The target is a two-component system response regulator from Cyanophyceae, possibly a single domain of it.

Target sequence: MSNLVSKSFLLLVEDSDEDFTAFLRFSQPFLKEHSVKRCRNGEETIQFLERVETAPYSDISRFPTVIILDLNLSGVDGREILIRIQENPQWQKIPTLIFSSSNDPRDINFCYQHGAKSYILKPMDISHLKKTIQMLWEYWFNIVVLPSK

Starting antibody Fv, numbered sequentially along each chain: VH: QVQLVQSGAEVKKPGSSVKVSCKASGGFSAEYAISWVRQAPGQGLEWMGGIIPILGAANYAQKFQGRVTITADESTSTAYMELSSLRSEDTAVYYCARQYGDFIAPRFAERSYIDIWGQGTTVTVSS VL: QSALTQPASVSASPGQSITISCTGTSSDVGGLESVSWYQQHPGKAPKLLIFDVSERASGVSHRFSGSKSGNTASLTISGLQAEDEADYYCSSVDSKSRLVFGTGTKVTVL

This is the structural model for those sequences.
Amino acid sequence: MSNLVSKSFLLLVEDSDEDFTAFLRFSQPFLKEHSVKRCRNGEETIQFLERVETAPYSDISRFPTVIILDLNLSGVDGREILIRIQENPQWQKIPTLIFSSSNDPRDINFCYQHGAKSYILKPMDISHLKKTIQMLWEYWFNIVVLPSK
Amino acid sequence: QVQLVQSGAEVKKPGSSVKVSCKASGGFSAEYAISWVRQAPGQGLEWMGGIIPILGAANYAQKFQGRVTITADESTSTAYMELSSLRSEDTAVYYCARQYGDFIAPRFAERSYIDIWGQGTTVTVSS
Amino acid sequence: QSALTQPASVSASPGQSITISCTGTSSDVGGLESVSWYQQHPGKAPKLLIFDVSERASGVSHRFSGSKSGNTASLTISGLQAEDEADYYCSSVDSKSRLVFGTGTKVTVL
């Protein structure tokens, strides 16, 4: 009947308003059918996932299709968030993708060892950034088949 | 800290249009819409519509569909509401407001509220 | 025919507590999953008091509290003071992501 929230959404964990705004602008072709939920930090992310886990089920899904996680968050370390997600049996089922400016092999190895499904280096160039974000949407929302609830 | 500053009072004739501006002094934020709410003398608050400025998509109350146009200019951090075919019953105070939504597009999510109101713009429609 | 109905007026003496109801009258507002409350003094713009049913806005006195049960949200003002005399509006979002305001309640401090 009514769909207050789209059937699918992307959870973006990003504390930079500038990076969030760029992400949202380049996401625009996909926002007719999908939504973005933004969390600024680890505390917001964990509180949101806990709320989703305990909410009564209705005719809308509250679990994100994918989590996009920036490692460079103020306060709680993004790697700690990844660990917390992977330690929870329900949350670990949600693909977590790293979207980071860090090309440090230690960060890359750590994330894959703790269940990240992809590690994506943020392009510095605007045209590559746009292309990367749109390909990310296309792949995870239009190509990949994920288990239904 | 963020303020919404609206254009001044207007007196209009029936059948004309009015365009009210709303400047966000701290700039637009990607998580917020600019909404327009009016209040006729002695009456309650009535939502007219809103826009998420960086996406440009507007959403309108059914009552105003076809008479109201809401736009935003990111370069000046200013939103606009234009109401056409004015009638005497359109006499009201018109507020712009910053509206939070916890999900962005295709529509506002279930957790939404207004945290900042403009000072209001009085529009009087009389012959 | 607003989808959110409030009593037209409520009055009480200083120091008493009052409760203002906000009842969903249409399935379009669902179970009031997100409710906010606004205070408006005469000639002034509204001011946010409560969001997400029960969360107080920054700087709002703990005398204001919000709750809901079923299709009815409530704003409670404890320790009523003269400056609480104002109009109060609830608000929620409908099934088409449109903001809806309640009919409004005038609070009179006797």

All structures and binding outcomes here come from prediction rather than measurement.

## Variant 1

VH Ile54, in CDR-H2, rests against the target's helical Thr21, Leu24 and Arg25. VH Arg107 touches target Leu4, while VL Lys96 has no steady partner. Would binding be better or worse after VH Ile54Val/Arg107Lys with VL Lys96Asn?

Worse, the prediction says. The pose shifts, VH Val54 reaches only target Thr21, and VH Lys107 loses its contact. Valine may be too short for this helix face, though the substitutions are not separated.

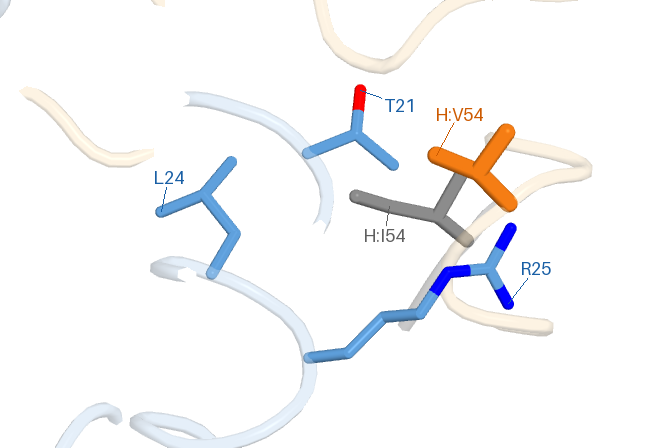
VH Ile54Val beside target Thr21, Leu24 and Arg25, with the old side chain gray, the new one orange and target residues blue. Here and below, any dashes link polar atoms that lie close in one sampled model; the text follows the consensus of the predictions, so the two can differ.

## Variant 2

VH Ile104, in CDR-H3, touches target Leu24 and pairs its backbone with strand residue Val36. Suppose someone swapped in VH Ile54Phe/Ile104Leu. Would that be an upgrade?

No, a large predicted downgrade, with no reliable binding mode. Both residues stay hydrophobic, so shape may matter: each loses isoleucine's β-branch.

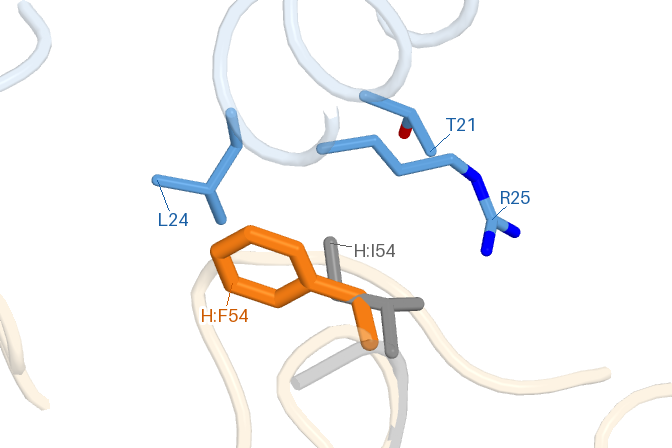
VH Ile54Phe, laid onto the template's pose, near target Thr21, Leu24 and Arg25.

## Variant 3

VH Glu31, in CDR-H1, touches target Phe20 and forms salt bridges with Arg38 and Arg40. VH Ala105 hydrogen-bonds through its backbone to target Ser35. Should we expect VH Glu31Ile/Ala105Arg to leave binding intact, or change it?

Change it, much for the worse, and the model cannot place the antibody convincingly. Isoleucine cannot form salt bridges, but either substitution could contribute.

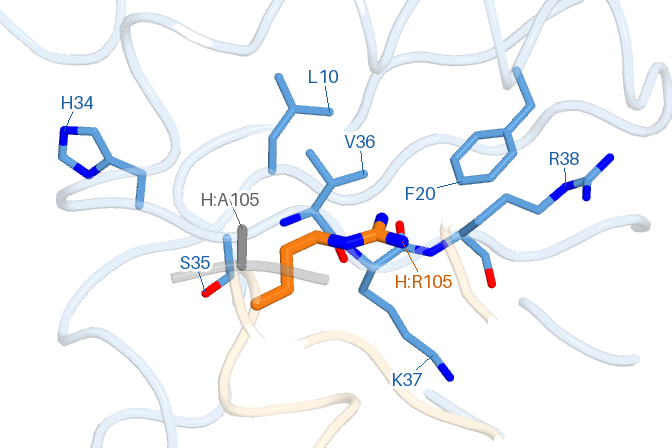
VH Ala105Arg, laid onto the template's pose, near target Phe20 and His34 through Arg38.

## Variant 4

VH Ala30 lies against target Phe20 and Thr21, VH Ile104 against Leu24, and VH Arg111 against the like-charged Arg51. Would VH Ala30Ser/Ile104Tyr/Arg111Tyr bind better or worse?

Far worse, by prediction, and the docking is uncertain. A tyrosine at VH 104 might crowd the backbone pairing, but nothing singles it out.

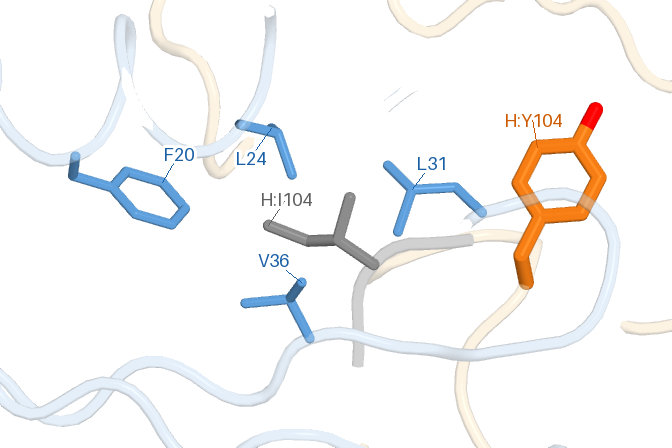
VH Ile104Tyr, laid onto the template's pose, among target Phe20, Leu24, Leu31 and Val36.

## Variant 5

In CDR-H3, VH Tyr100 and Asp102 graze target Lys37, the aspartate also brushing Val36 and Arg51. VH Pro106 sits against target Ser6 and Lys32. Would VH Tyr100Asn/Asp102Gly/Pro106Gly be an upgrade?

No, a steep computed downgrade. The pose moves, VH Asn100 has no lasting contact, and the glycines only skim target Lys37 and Leu31. Together, the substitutions may loosen the loop too much.

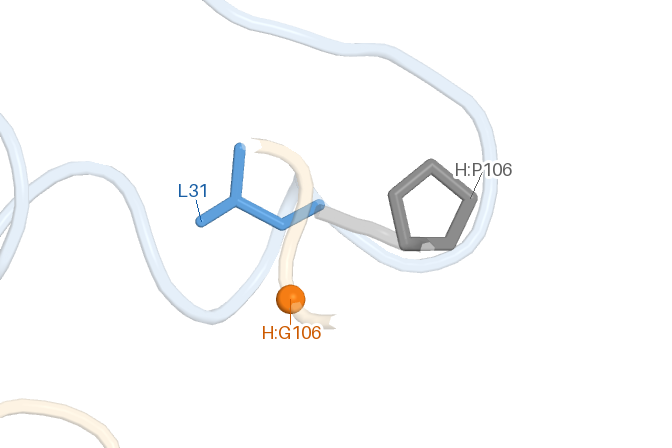
VH Pro106Gly near target Leu31, with the old binder laid onto the new pose.

## Variant 6

VH Arg107 and VL Ser95 touch the target's N-terminal Leu4 and Ser2, respectively. Should VH Arg107Tyr with VL Ser95Tyr leave binding intact, or change it?

Leave it about intact, in the model, so the template stays. VH Tyr107 makes no steady contact, VL Tyr95 meets target Asn3, and VH Ala105 gains a backbone hydrogen bond to target Lys7. Contacts near the terminus seem exchangeable.

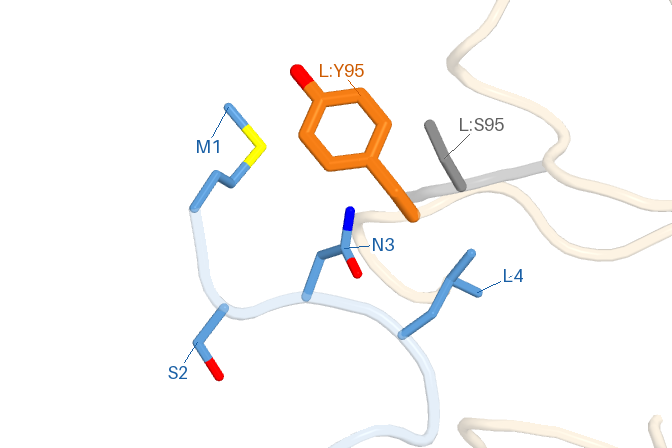
VL Ser95Tyr beside target Met1, Ser2, Asn3 and Leu4.

## Variant 7

VH Leu55 nestles against target Leu24, Gln28 and Leu31, with a backbone hydrogen bond to Gln28. Would binding be better or worse after VH Leu55Val with VL Ser95His, which replaces the serine touching target Ser2?

Much worse, apparently, with no dependable predicted pose. Since VL 95 has accepted tyrosine, the likelier cause is valine falling short of the target's leucines.

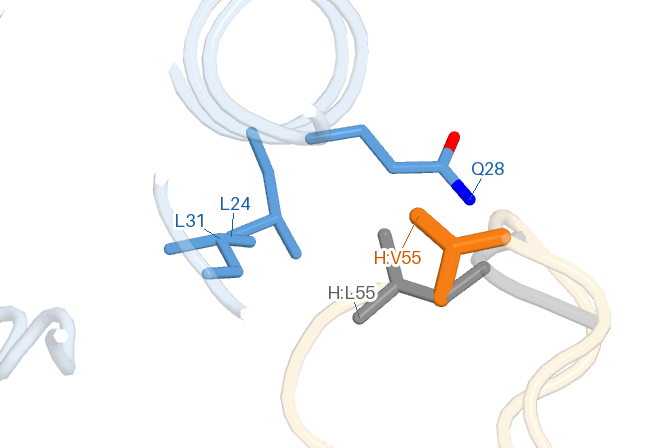
VH Leu55Val, laid onto the template's pose, facing target Leu24, Gln28 and Leu31.

## Variant 8

VL Asp94 and Lys96, in CDR-L3, have no steady target contacts, unlike VH Ile54 on the helix. Suppose someone swapped in VH Ile54Arg with VL Asp94Pro/Lys96Pro. Would that be an upgrade?

No, a severe predicted downgrade that leaves the placement doubtful. The arginine could repel target Arg25, and the prolines could distort their loop.

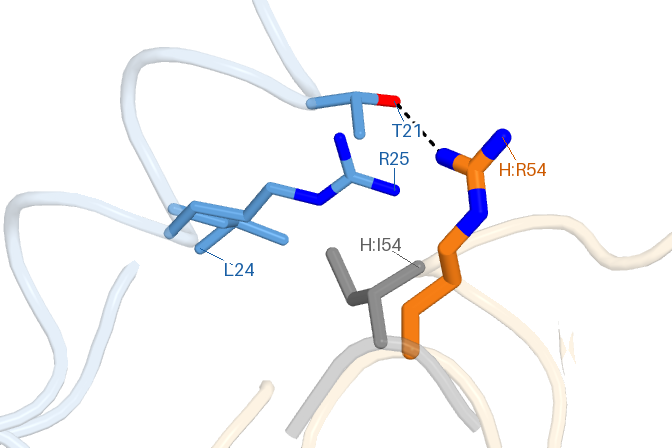
VH Ile54Arg near target Thr21, Leu24 and Arg25.

## Variant 9

VH Phe103 lies against target Phe9, Ser35, Lys37 and Phe48. VH Asp102 grazes target Lys37 and Arg51, and VH Ala30 touches Phe20 and Thr21. Should we expect VH Ala30Leu/Asp102Arg/Phe103Arg to preserve binding, or change it?

Change it, sharply for the worse, with no trustworthy modelled complex. Plausibly, the arginines meet repulsion from an already positive patch while giving up aromatic packing.

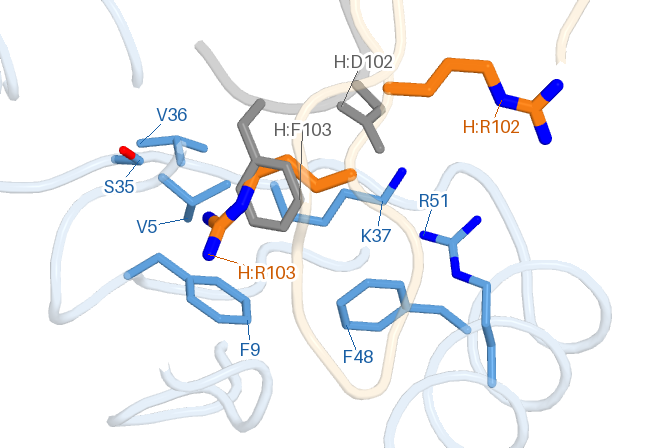
VH Asp102Arg/Phe103Arg, laid onto the template's pose, near target Phe9, Lys37, Phe48 and Arg51.

## Variant 10

VH Leu55 covers target Leu24 and Leu31, VH Tyr100 skims Lys37, and VL Ser95 touches Ser2. Would VH Leu55Tyr/Tyr100Trp with VL Ser95Arg bind better or worse?

Far worse in the prediction, which settles on no clear pose. With variant 7, this suggests that VH 55 needs something leucine-sized, though neither variant changes it alone.

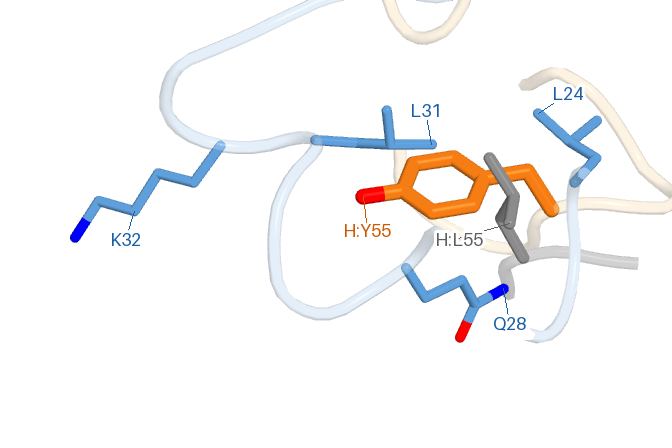
VH Leu55Tyr near target Leu24, Gln28, Leu31 and Lys32.

## Variant 11

VH Pro106 touches target Ser6 and Lys32, while VH Ser112 has no steady partner. Would swapping in VH Pro106Gly/Ser112Thr be an upgrade?

Yes, a predicted upgrade, and this becomes the template. The pose shifts and VH Gly106 forms a backbone hydrogen bond with target Leu31, while VH Thr112 stays out of steady contact.

Glycine has the backbone NH that proline lacks, which may explain the gain. It did not rescue variant 5, so its neighbors probably matter too.

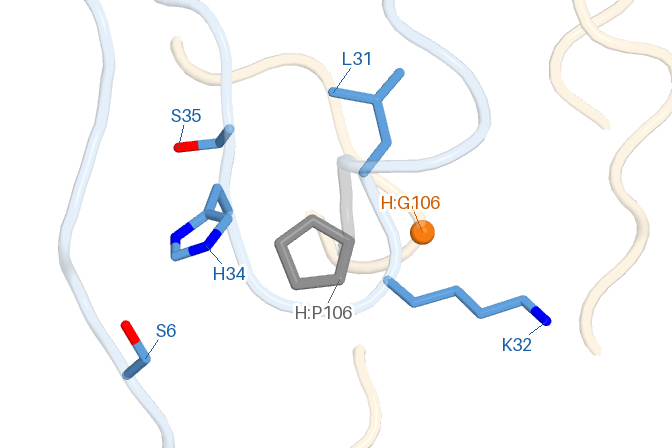
VH Pro106Gly among target Ser6, Leu31, Lys32, His34 and Ser35.

## Variant 12

In the new template, VH Asp102 forms a salt bridge with target Lys37, and VH Phe103 contacts Phe9, Lys37 and Phe48. Should VH Asp102Gly/Phe103Gly leave binding intact, or change it?

Change it, greatly for the worse, and no credible pose is predicted. Losing both charge pairing and aromatic packing probably leaves the loop unanchored.

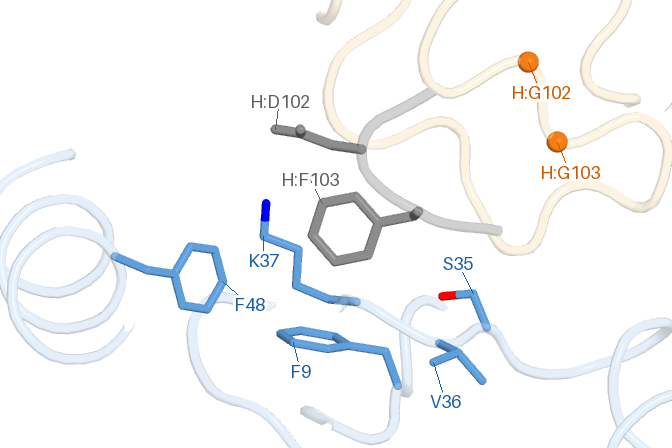
VH Asp102Gly/Phe103Gly, laid onto the template's pose, near target Phe9, Lys37 and Phe48.

## Variant 13

VH Asp102 pairs with target Lys37, VH Ala105 touches Ser35, and VH Gly106 bonds to the backbone of Leu31. Would binding be better or worse after VH Asp102Glu/Ala105Arg/Gly106Ala?

Better, by prediction, and all three are carried into the template. In a shifted pose, the longer VH Glu102 bridges to both target Lys37 and Arg51. VH Arg105 hydrogen-bonds to the backbone of target Lys32, and VH Ala106 keeps its backbone bond while adding contact with target Leu31 and Lys32.

Any of these could help. VH Arg105 also appeared in variant 3, so its effect may depend on the surrounding residues.

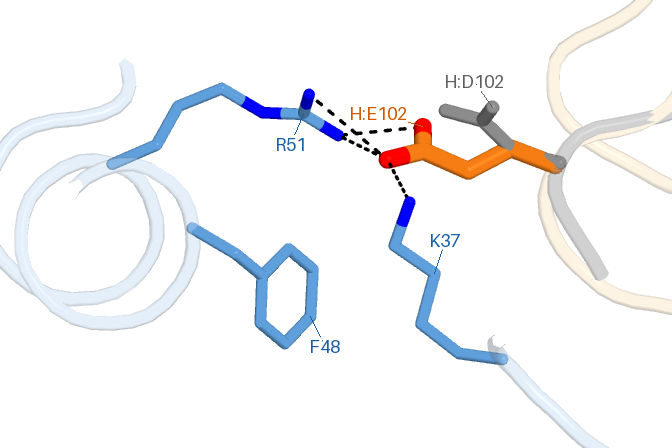
VH Asp102Glu beside target Lys37, Phe48 and Arg51.

## Variant 14

VH Glu31 still pairs with target Arg38 and Arg40. VH Ile54 now touches target Thr21 and Arg25, with a backbone hydrogen bond to the latter, and VH Glu110 brushes Leu4. Would VH Glu31Ile/Ile54Val/Glu110Asp be an upgrade?

No, a computed downgrade. VH Ile31 keeps target Phe20 but loses the salt bridges, VH Val54 loses the hydrogen bond, and VH Asp110 only grazes target Leu4 and Val5. The lost polar contacts are the likely cost.

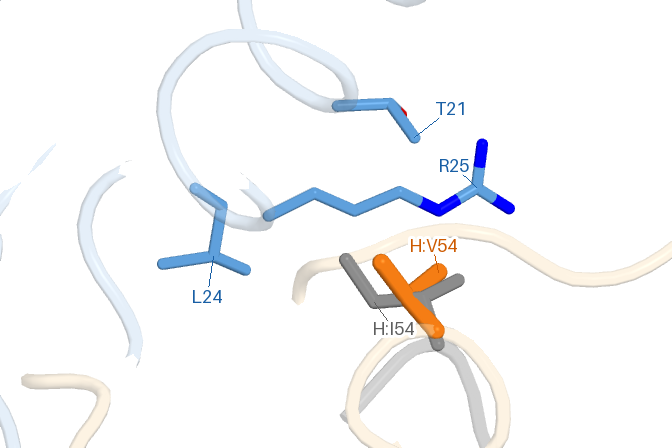
VH Ile54Val against target Thr21, Leu24 and Arg25.

## Variant 15

Should we expect VH Glu31Ile/Ile54Val, replacing the partners of target Arg38, Arg40 and Arg25 while keeping VH Glu110, to preserve binding or change it?

Change it, for the worse, the model says. The same salt bridges and hydrogen bond disappear, so the decline does not need the substitution at VH 110.

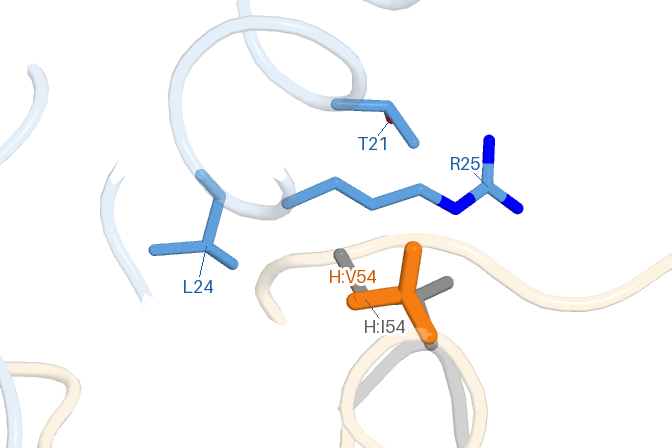
VH Ile54Val facing target Thr21, Leu24 and Arg25.

## Variant 16

VH Ala57 and VL Leu32 have no steady partners, whereas VH Glu31 holds target Arg38 and Arg40. Would VH Glu31Ile/Ala57Thr with VL Leu32Gly bind better or worse?

Worse, according to the prediction. VH Thr57 just brushes target Gln28, VL Gly32 stays out of contact, and VH Ile31 again keeps only target Phe20. Every variant with this isoleucine declines, pointing to the missing acid.

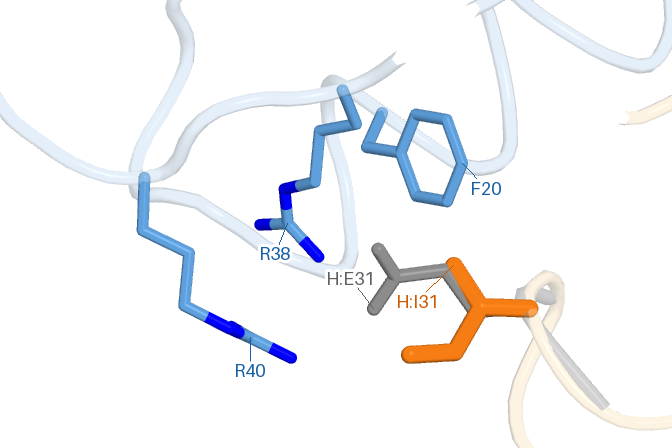
VH Glu31Ile beside target Phe20, Arg38 and Arg40.

## What the target wants

The best design is variant 13, which carries VH Asp102Glu/Ala105Arg/Pro106Ala/Ser112Thr relative to the start. It is predicted to bind far better, with a confidently modelled interface.

Final sequence: VH: QVQLVQSGAEVKKPGSSVKVSCKASGGFSAEYAISWVRQAPGQGLEWMGGIIPILGAANYAQKFQGRVTITADESTSTAYMELSSLRSEDTAVYYCARQYGEFIRARFAERTYIDIWGQGTTVTVSS VL: QSALTQPASVSASPGQSITISCTGTSSDVGGLESVSWYQQHPGKAPKLLIFDVSERASGVSHRFSGSKSGNTASLTISGLQAEDEADYYCSSVDSKSRLVFGTGTKVTVL

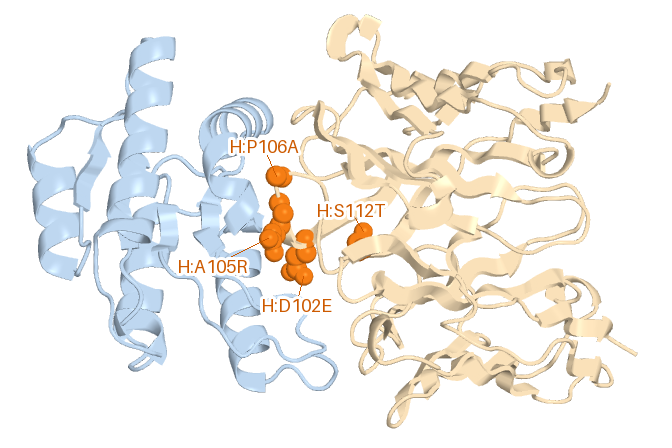
The final complex, with the target pale blue, the binder pale orange and side chains that differ from the start as orange spheres.

The predictions favor an interface carried by VH, with acids facing the target's basic residues: Glu31 for target Arg38 and Arg40, Glu102 for target Lys37 and Arg51, and framework Glu74 for target Arg25.

They also favor closely fitted hydrophobic side chains. VH Ile54 and Leu55 cover the target helix from Thr21 to Leu31, and VH Phe103 meets target Phe9 and Phe48. VH Ile104 touches target Phe20 and Leu24 while pairing with the backbone of Val36. A small residue with a free NH suits VH 106, opposite target Leu31, and arginine can serve beside it at VH 105.

The predictions argue against removing the acids, putting arginines at VH 102 and 103, stripping those positions to glycine, or resizing the hydrophobic residues. Because substitutions always came in groups, each of these preferences remains an inference.